Q: What is the target, what is the starting design, and how does it sit?

A: The target is a DUF5655 domain-containing protein from Clostridium beijerinckii, and the binder is an antibody Fv made of a VH and a VL chain. Every structure and every verdict below comes from computer modelling, not from a laboratory measurement, so whether any of these designs really binds is unknown. Residues are numbered sequentially along each chain shown.

Target sequence: MIVYTEEDHFKNSSEEIIDLYNRIKEYITSLNDNITIKAKKLEIGFVYNNKIMIDIHLQKRALKIWLSTKWGTIDDSKHLAKDMSKTGHWGNGDYVIQISDDEELEYIFSLIKQVYKIKSNNITY

Starting design: VH: EVQLVQSGAEVKKPGESLKISCRGSGYDFTRGYIGWVRQMPGKGLEWMGIILPKDDRTRYSPSFQGQVTISADKSINTAYLQWSSLKASDTAMYYCARGSFFAPRRRIGFDYWGQGTLVTVSS VL: DIQMTQSPSSLSASVGDRVTITCRASQSIIFYLNWYQQKPGKTPKLLIYAASNLQSGVPSRFSGSGSGTDFTLTISSLQPEDFATYYCQQDLLGWRTSFGQGTKVEIK

The predicted pose of the binder on its target:
Amino acid sequence: MIVYTEEDHFKNSSEEIIDLYNRIKEYITSLNDNITIKAKKLEIGFVYNNKIMIDIHLQKRALKIWLSTKWGTIDDSKHLAKDMSKTGHWGNGDYVIQISDDEELEYIFSLIKQVYKIKSNNITY
Amino acid sequence: EVQLVQSGAEVKKPGESLKISCRGSGYDFTRGYIGWVRQMPGKGLEWMGIILPKDDRTRYSPSFQGQVTISADKSINTAYLQWSSLKASDTAMYYCARGSFFAPRRRIGFDYWGQGTLVTVSS
Amino acid sequence: DIQMTQSPSSLSASVGDRVTITCRASQSIIFYLNWYQQKPGKTPKLLIYAASNLQSGVPSRFSGSGSGTDFTLTISSLQPEDFATYYCQQDLLGWRTSFGQGTKVEIK
């Protein structure tokens, strides 16, 4: 049985991206003590109420962040996310964001908080 | 031993250009970033912007965007702050400071500061 | 844009006093809060990083606490060399860091 860790994912990335990941992780986990982390083969999942809320893929010079909600259910006024509702995906949700620095980090936190509210209210589509 | 040594005090007239320097030693200059901080006479610390010397990525505080240029020459471990046209309101102390991603990949703030460069702009 | 507000703006204290300075962030910065000391005419010096970690060479009378939006710097027994201005700084948004306005600690 193969068990993956966060450290396994850090091998694929740079020091700057690992720092950016850690800041996002710490924000996500600060929202609720019951959010848990599940490192998978290709990404790191953040689980709340037995459902994946956020998935993060660490690349060498970027992060890919999936918001596990249907397209149209959160307010992305800056249009930072790519719509994945019309493509096959791994079950990662309809919103994908790619960043390489913290310029939009405050805005990304606002999107993460919206997904958390949806998951914490047990809203079914 | 980590040191940041800044260029000497400057006395200038409005409209003149200026480039001040910050030379780092005692560490790998490409690991981390250099921030510039302004302190106007009798006032607090104001963040102006930062640069990552590894690849020259820069970011400016909104208050300073378009007002100054931040650059670096990693071959001589030096960061720069420059004005194309100084104003009297640019009279201040200017500090450079080092920030780094200390293992285990945790931010530690500005752990080393230059001695400051006093810039006086008057008629 | 994360604003940092310090309280008080100034205080007077005697040697041996316990001094408490607070810093409030306009939104959660988790624990990404640093404290600096600046003595008159001198360069700033890092005291505490990540809310509560004492920088090497800083006396143990300095301590930091807090998380989220509310943070405290404490000097357990004020010494003559501690009369200075103290600044907090958030670096959660490292490309848009910000400082508090400062707290001046003066001799009573």

In the model, the binder lies across target helices and a nearby loop, a surface rich in acidic residues. VH brings arginines: Arg31 pairs with target Glu15, Arg57 with Glu16, Arg59 with Asp101 and Glu103, and Arg107 with Asp19. VL mixes polar and nonpolar contacts. Its Ile30 and Phe31 lie against target Glu26, Leu92 and Leu93 cover the area around Phe109 and Leu105, Trp95 meets Asp102, and Arg96 pairs with Glu106. This design is the first baseline, a word used here for the best design so far.

Q: Does VH R59I/VL F31Y strengthen how the binder is predicted to hold onto the target?

A: No, predicted binding gets much weaker, and the baseline stays as it is. VH Arg59, in CDR-H2, forms salt bridges with target Asp101 and Glu103. VL Phe31, in CDR-L1, rests on target Glu26. The model does not place the variant reliably, so its new contacts cannot be read. Isoleucine has no charge and cannot replace the salt bridges, which probably hurts, but the two mutations come together and their shares cannot be separated.

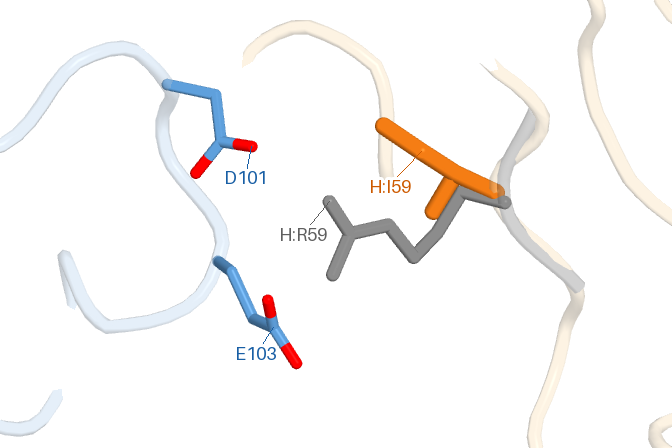
Close-up of VH R59I laid onto the earlier design's pose, with target Asp101 and Glu103; the old side chain is gray, the new one orange and the target's residues blue. Here and below, any dashes link polar atoms that lie close in one sampled model; only those that persist from model to model count as bonds in the text.

Q: Is the VL L93Y/G94T variant predicted to bind the target less well than the baseline?

A: No, it is predicted to bind far better, and it becomes the new baseline. Both positions are in CDR-L3. Leu93 packs against target Leu105 and Glu106; Tyr93 keeps both contacts and adds Phe109. Position 94 holds its backbone hydrogen bond to target Asp102 with either residue. Elsewhere, VH Phe101 now packs on Glu16 and VH Arg107 on Asp19. The larger aromatic side chain plausibly helps by covering more of the nonpolar surface, though this variant alone cannot divide the gain between the two mutations.

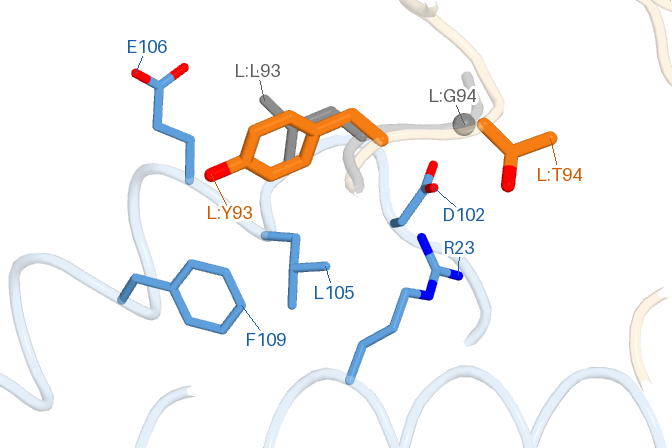
Close-up of VL L93Y/G94T, with target Arg23, Asp102, Leu105, Glu106 and Phe109.

Q: Where does the VH G99L variant land relative to the baseline in predicted binding?

A: On par, so the baseline is kept. Gly99 is in CDR-H3 and has no lasting contact with the target; Leu99 has none either. Two arginines in VH do pick up contacts, Arg57 with the backbone of target Ser100 and Arg105 with Phe10, but the prediction does not improve with them. A bulkier nonpolar side chain probably offers little where it meets nothing on the target.

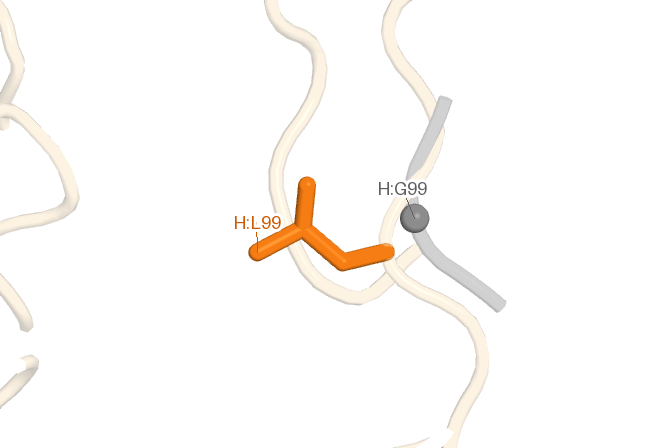
Close-up of VH G99L, where no target residue is close enough to be drawn.

Q: What is the likely effect of VL Y32G/R96K?

A: Likely a large loss in predicted binding; the baseline is unchanged. Tyr32, in CDR-L1, packs on target Arg23 and Glu26, while Arg96, in CDR-L3, forms a salt bridge with Glu106. The variant has no trustworthy modelled position, so what replaces these contacts is unknown. Glycine has no side chain to cover Arg23 and Glu26, a likely cost. Lysine keeps the positive charge at position 96, but its own effect cannot be told apart here.

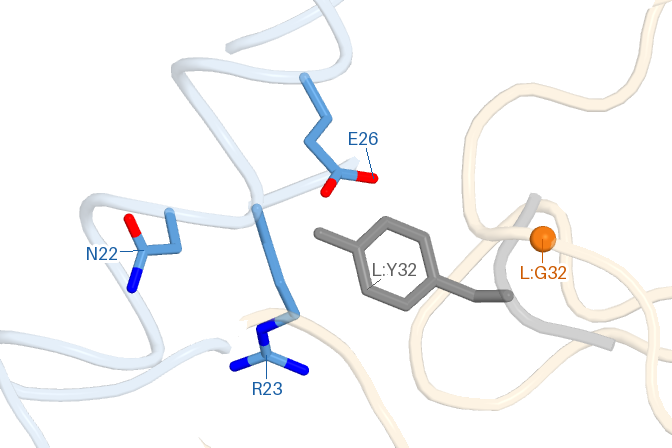
Close-up of VL Y32G, with target Asn22, Arg23 and Glu26.

Q: Which better describes the VL Y32F variant: a stronger predicted binder than the baseline, or a weaker one?

A: A weaker one, so the baseline stands. Phe32 keeps the packing that Tyr32 has on target Arg23 and Glu26, and VL Trp95 even gains a contact with Asp101. The mutation removes only a hydroxyl group, yet the baseline shows no hydrogen bond from Tyr32 that would be lost. The listed contacts therefore do not explain the drop.

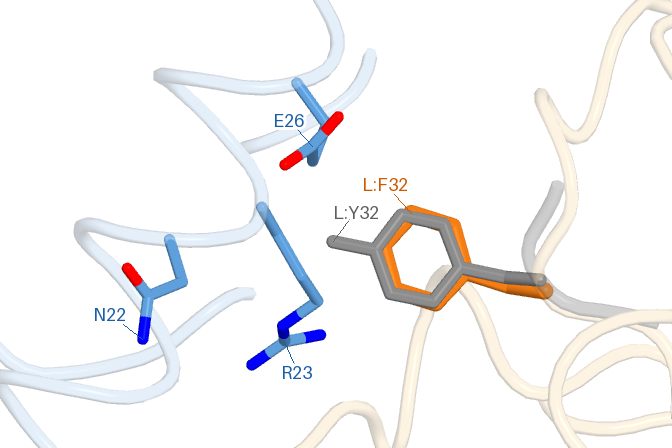
Close-up of VL Y32F, with target Asn22, Arg23 and Glu26.

Q: Does VL Y93P/T94Y strengthen the predicted hold on the target?

A: No, the hold is predicted to become much weaker, and the variant is not carried forward. In the baseline, Tyr93 packs on target Leu105, Glu106 and Phe109, and Thr94 makes a backbone hydrogen bond to Asp102. The variant's placement is too uncertain to show what survives. Proline is smaller than tyrosine and not aromatic, so poorer cover of the nonpolar patch is a reasonable inference. Moving the tyrosine one position along does not make up for it, but the two effects remain tangled.

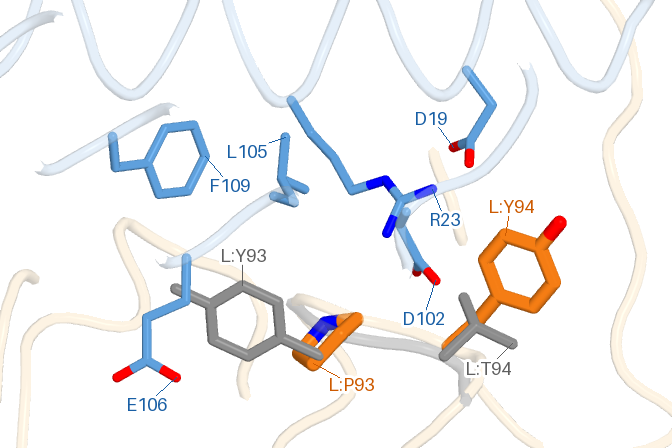
Close-up of VL Y93P/T94Y laid onto the earlier design's pose, with target Asp19, Arg23, Asp102, Leu105, Glu106 and Phe109.

Q: Is the VL T94S variant predicted to bind less well than the baseline?

A: Yes, less well, and the baseline remains. Ser94 keeps the backbone hydrogen bond to target Asp102 and even adds one from its side chain. VH Arg105 also gains packing on Ile18, while VL Tyr32 loses its packing on Glu26. Serine is threonine without a methyl group, so a small loss of bulk may matter, but the contacts at position 94 look no poorer and do not account for the result.

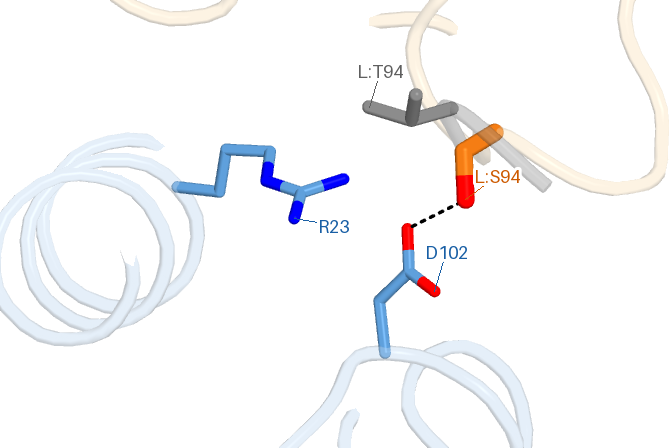
Close-up of VL T94S, with target Arg23 and Asp102.

Q: Where does the VL I30L/W95P variant land relative to the baseline in predicted binding?

A: Above it, and it becomes the new baseline. In CDR-L1, Leu30 packs on target Glu26 and Tyr27 just as Ile30 does. In CDR-L3, Trp95 hydrogen-bonds to and packs on Asp102, whereas Pro95 has only slight contact with Asp102 and Glu103. In VH, Arg57 gains a hydrogen bond to the backbone of Ser100, and Arg59 packs on Asp101. Those added arginine contacts may offset what the tryptophan gave up, but which mutation deserves the credit is unresolved.

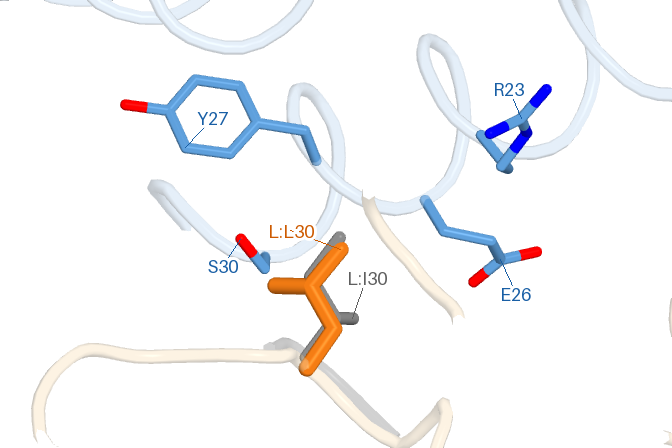
Close-up of VL I30L, with target Arg23, Glu26, Tyr27 and Ser30.

Q: What is the likely effect of VL L92D/T94A?

A: Likely a large loss in predicted binding, so the baseline is kept. Leu92 packs on target Arg23 and Phe109 and makes a backbone hydrogen bond to Arg23. Thr94 bonds to Asp102 through both backbone and side chain. No dependable arrangement emerges for the variant. Aspartate puts a charge where a nonpolar side chain meets Phe109, and alanine cannot supply a side-chain hydrogen bond; either could contribute, and the pair cannot be split.

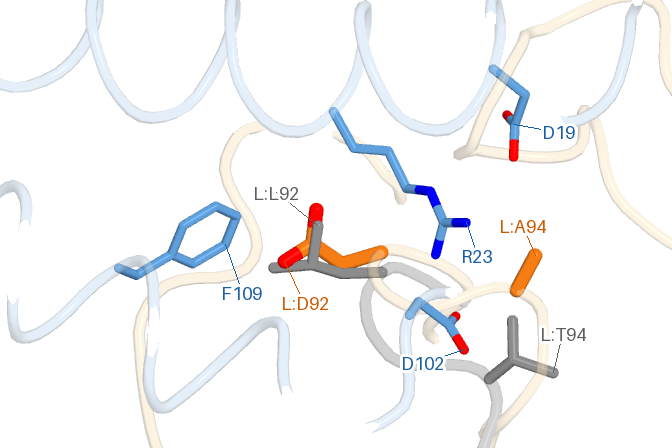
Close-up of VL L92D/T94A laid onto the earlier design's pose, with target Asp19, Arg23, Asp102 and Phe109.

Q: Which better describes the VL Y32E variant: a stronger predicted binder than the baseline, or a weaker one?

A: A much weaker one, and the baseline does not change. Tyr32 packs on target Arg23 and Glu26. Glutamate might be expected to pair with Arg23, but it also brings a negative charge close to Glu26 and gives up the aromatic ring. That is a likely reason for the loss, although the model's uncertain placement leaves no new contacts to confirm it.

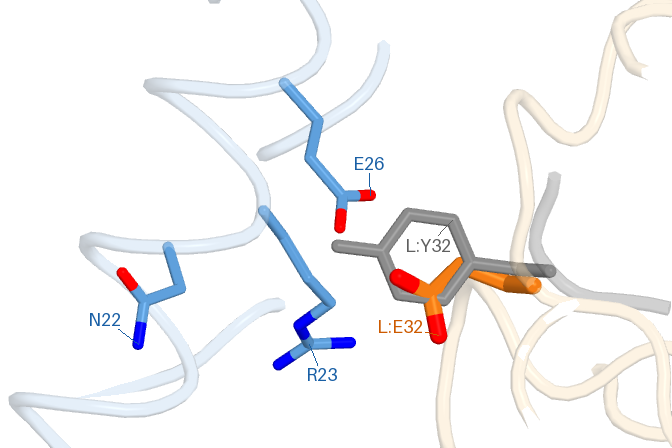
Close-up of VL Y32E, with target Asn22, Arg23 and Glu26.

Q: Does VL F31S strengthen how the binder is predicted to hold onto the target?

A: Yes, predicted binding improves, and this variant becomes the new baseline. Phe31 only packs on target Glu26; Ser31 hydrogen-bonds to it through both backbone and side chain. VH Arg105 also gains packing on Ile18, and VH Arg107 a backbone hydrogen bond to Asp19. A small polar residue probably suits the charged Glu26 better than a large nonpolar ring.

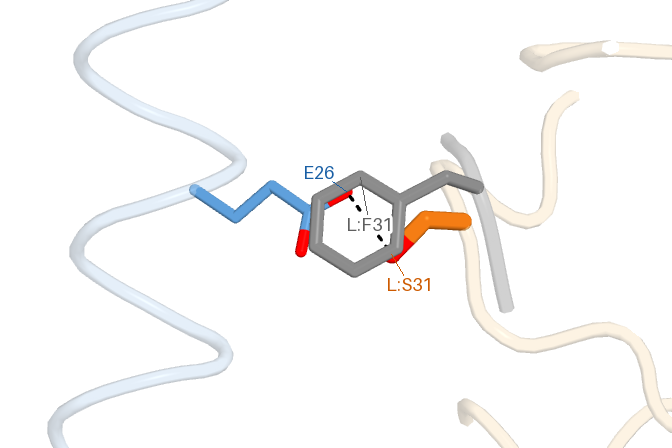
Close-up of VL F31S, with target Glu26.

Q: Is the VH R105G/VL Y32K variant predicted to bind the target less well than the baseline?

A: Yes, far less well, so it is set aside. VH Arg105, in CDR-H3, has a salt bridge with target Glu7, packing on Phe10 and Ile18, and a backbone hydrogen bond to Asn22. Gly105 keeps the bond to Asn22 and gains a backbone one with Asp19, but loses the side-chain contacts. In VL, Lys32 trades Tyr32's packing on Arg23 for a salt bridge with Glu26. VH Arg107 loses its backbone bond to Asp19 and its packing on Arg23. Losing the long charged side chain at 105 likely costs binding, but the change at VL 32 may cost as much.

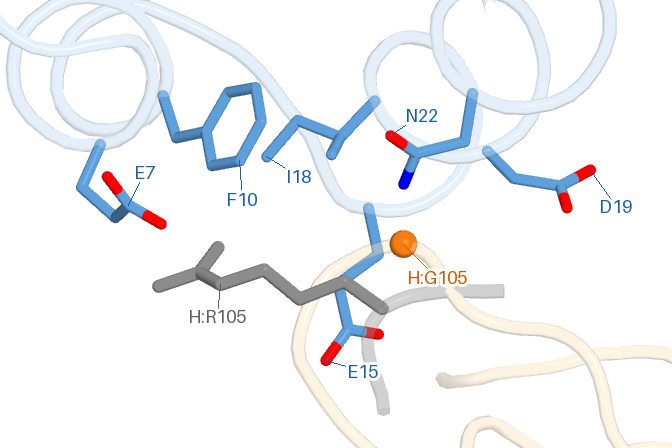
Close-up of VH R105G, with target Glu7, Phe10, Glu15, Ile18, Asp19 and Asn22.

Q: Where does the VH D55N/I108G variant land relative to the baseline in predicted binding?

A: On par, and the baseline is retained. Asp55, in CDR-H2, and Ile108, in CDR-H3, have no lasting target contact, and neither do their replacements. VH Arg57 gains a salt bridge with target Asp101, without a predicted benefit overall. The simplest inference is that neither side chain does much at this interface, though opposite effects could cancel.

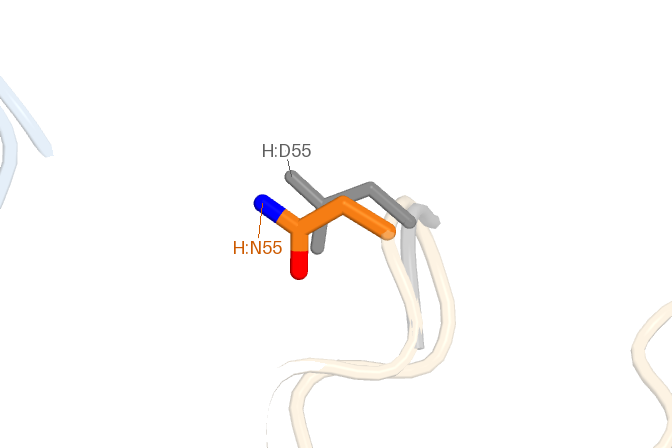
Close-up of VH D55N, where no target residue is close enough to be drawn.

Q: What is the likely effect of VL L92D/R96P?

A: Likely a large loss in predicted binding; the baseline holds. Leu92 packs on target Arg23 and Phe109 and bonds to Arg23 through its backbone, while Arg96 forms a salt bridge with Glu106. The model settles on no clear position for the variant. Proline carries no charge to pair with Glu106, and aspartate is a poor match for Phe109, so both changes could plausibly hurt. Their separate costs are unknown.

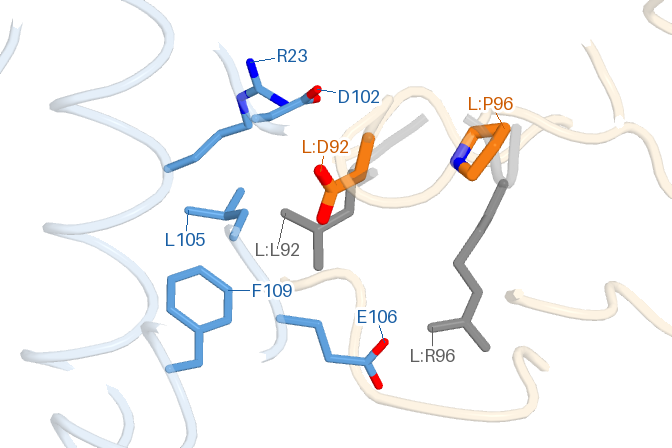
Close-up of VL L92D/R96P laid onto the earlier design's pose, with target Arg23, Asp102, Leu105, Glu106 and Phe109.

Q: Which better describes the VL Y93S variant: a stronger predicted binder than the baseline, or a weaker one?

A: A much weaker one, so the baseline keeps its tyrosine. Ser93 still touches target Leu105 and hydrogen-bonds to Glu106, but the packing on Phe109 is gone. Around it, VL Gln27 loses its hydrogen bond to Glu106, VL Leu92 its packing on Arg23, and VH Arg107 its packing on Asp19. New contacts from VL Tyr32 to Glu26 and VL Pro95 to Glu103 do not compensate. With only one mutation, the loss can be traced to position 93, where a small polar side chain probably covers too little nonpolar surface.

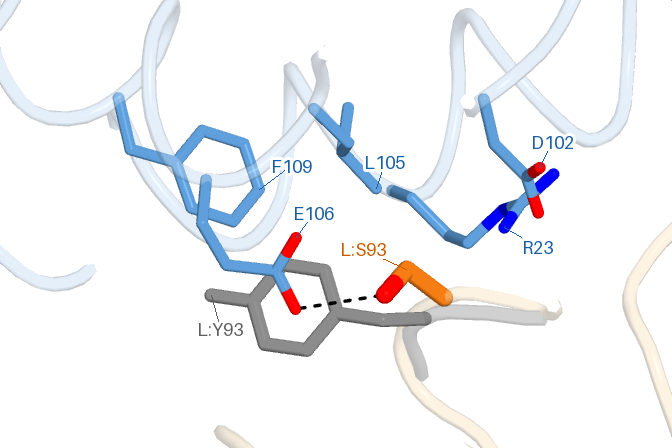
Close-up of VL Y93S, with target Arg23, Asp102, Leu105, Glu106 and Phe109.

Q: Does VH R31K strengthen the predicted hold on the target?

A: No, predicted binding gets weaker, and the baseline is unchanged. Arg31, in CDR-H1, forms a salt bridge with target Glu15; Lys31 has no lasting contact. Both side chains are positively charged, so charge alone does not seem to be enough here. The lost salt bridge is the likely reason.

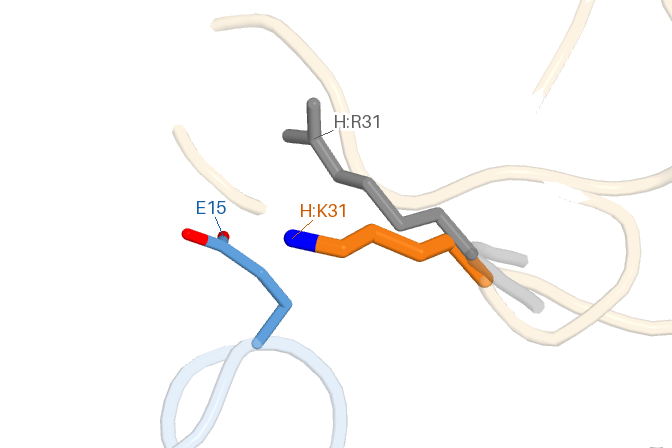
Close-up of VH R31K, with target Glu15.

Q: Which design is the overall best, and how does it differ from the start?

A: It is the variant that brought in VL F31S, and it is predicted to bind far better than the starting design. It carries five mutations, all in VL: I30L/F31S/L93Y/G94T/W95P.

Final design: VH: EVQLVQSGAEVKKPGESLKISCRGSGYDFTRGYIGWVRQMPGKGLEWMGIILPKDDRTRYSPSFQGQVTISADKSINTAYLQWSSLKASDTAMYYCARGSFFAPRRRIGFDYWGQGTLVTVSS VL: DIQMTQSPSSLSASVGDRVTITCRASQSILSYLNWYQQKPGKTPKLLIYAASNLQSGVPSRFSGSGSGTDFTLTISSLQPEDFATYYCQQDLYTPRTSFGQGTKVEIK

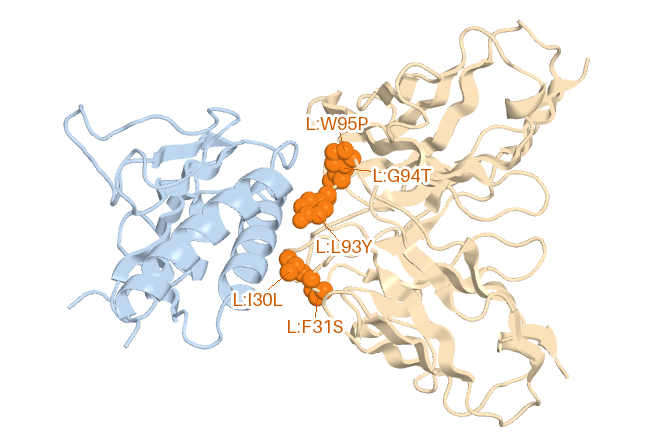
The whole final complex, with the target in pale blue, the binder in pale orange and the side chains that differ from the start as orange spheres.

Q: What does this target want from a binder?

A: The predictions favor an aromatic side chain at VL 93, where tyrosine covers target Leu105, Glu106 and Phe109; serine alone is much worse there, and proline fails in company with a second mutation. They also favor tyrosine at VL 32, beside Arg23. Phenylalanine is worse and glutamate far worse, while glycine and lysine appear only in losing pairs. At VL 31, facing Glu26, small and polar serine beats phenylalanine. At VL 94, near Asp102, threonine is preferred to serine, for reasons the contacts leave open.

The acidic surface suits arginines. VH Arg31 is the clearest case, since even lysine is worse opposite Glu15. VH Arg59 and Arg105 and VL Arg96 probably matter too, but each was changed only alongside another mutation. The same caution applies to VL Leu92, where aspartate appears in two badly losing pairs: a nonpolar side chain looks safer against Phe109. Leucine at VL 30 and proline at VL 95 are acceptable together, with their separate merits unknown.

What to avoid, then, is negative charge at VL 32, and probably at VL 92, along with shrinking the tyrosine at VL 93 or giving up the arginine at VH 31. Changes at VH 99, or at VH 55 and 108 together, are predicted to make little difference, so effort is better spent on the positions that touch the target.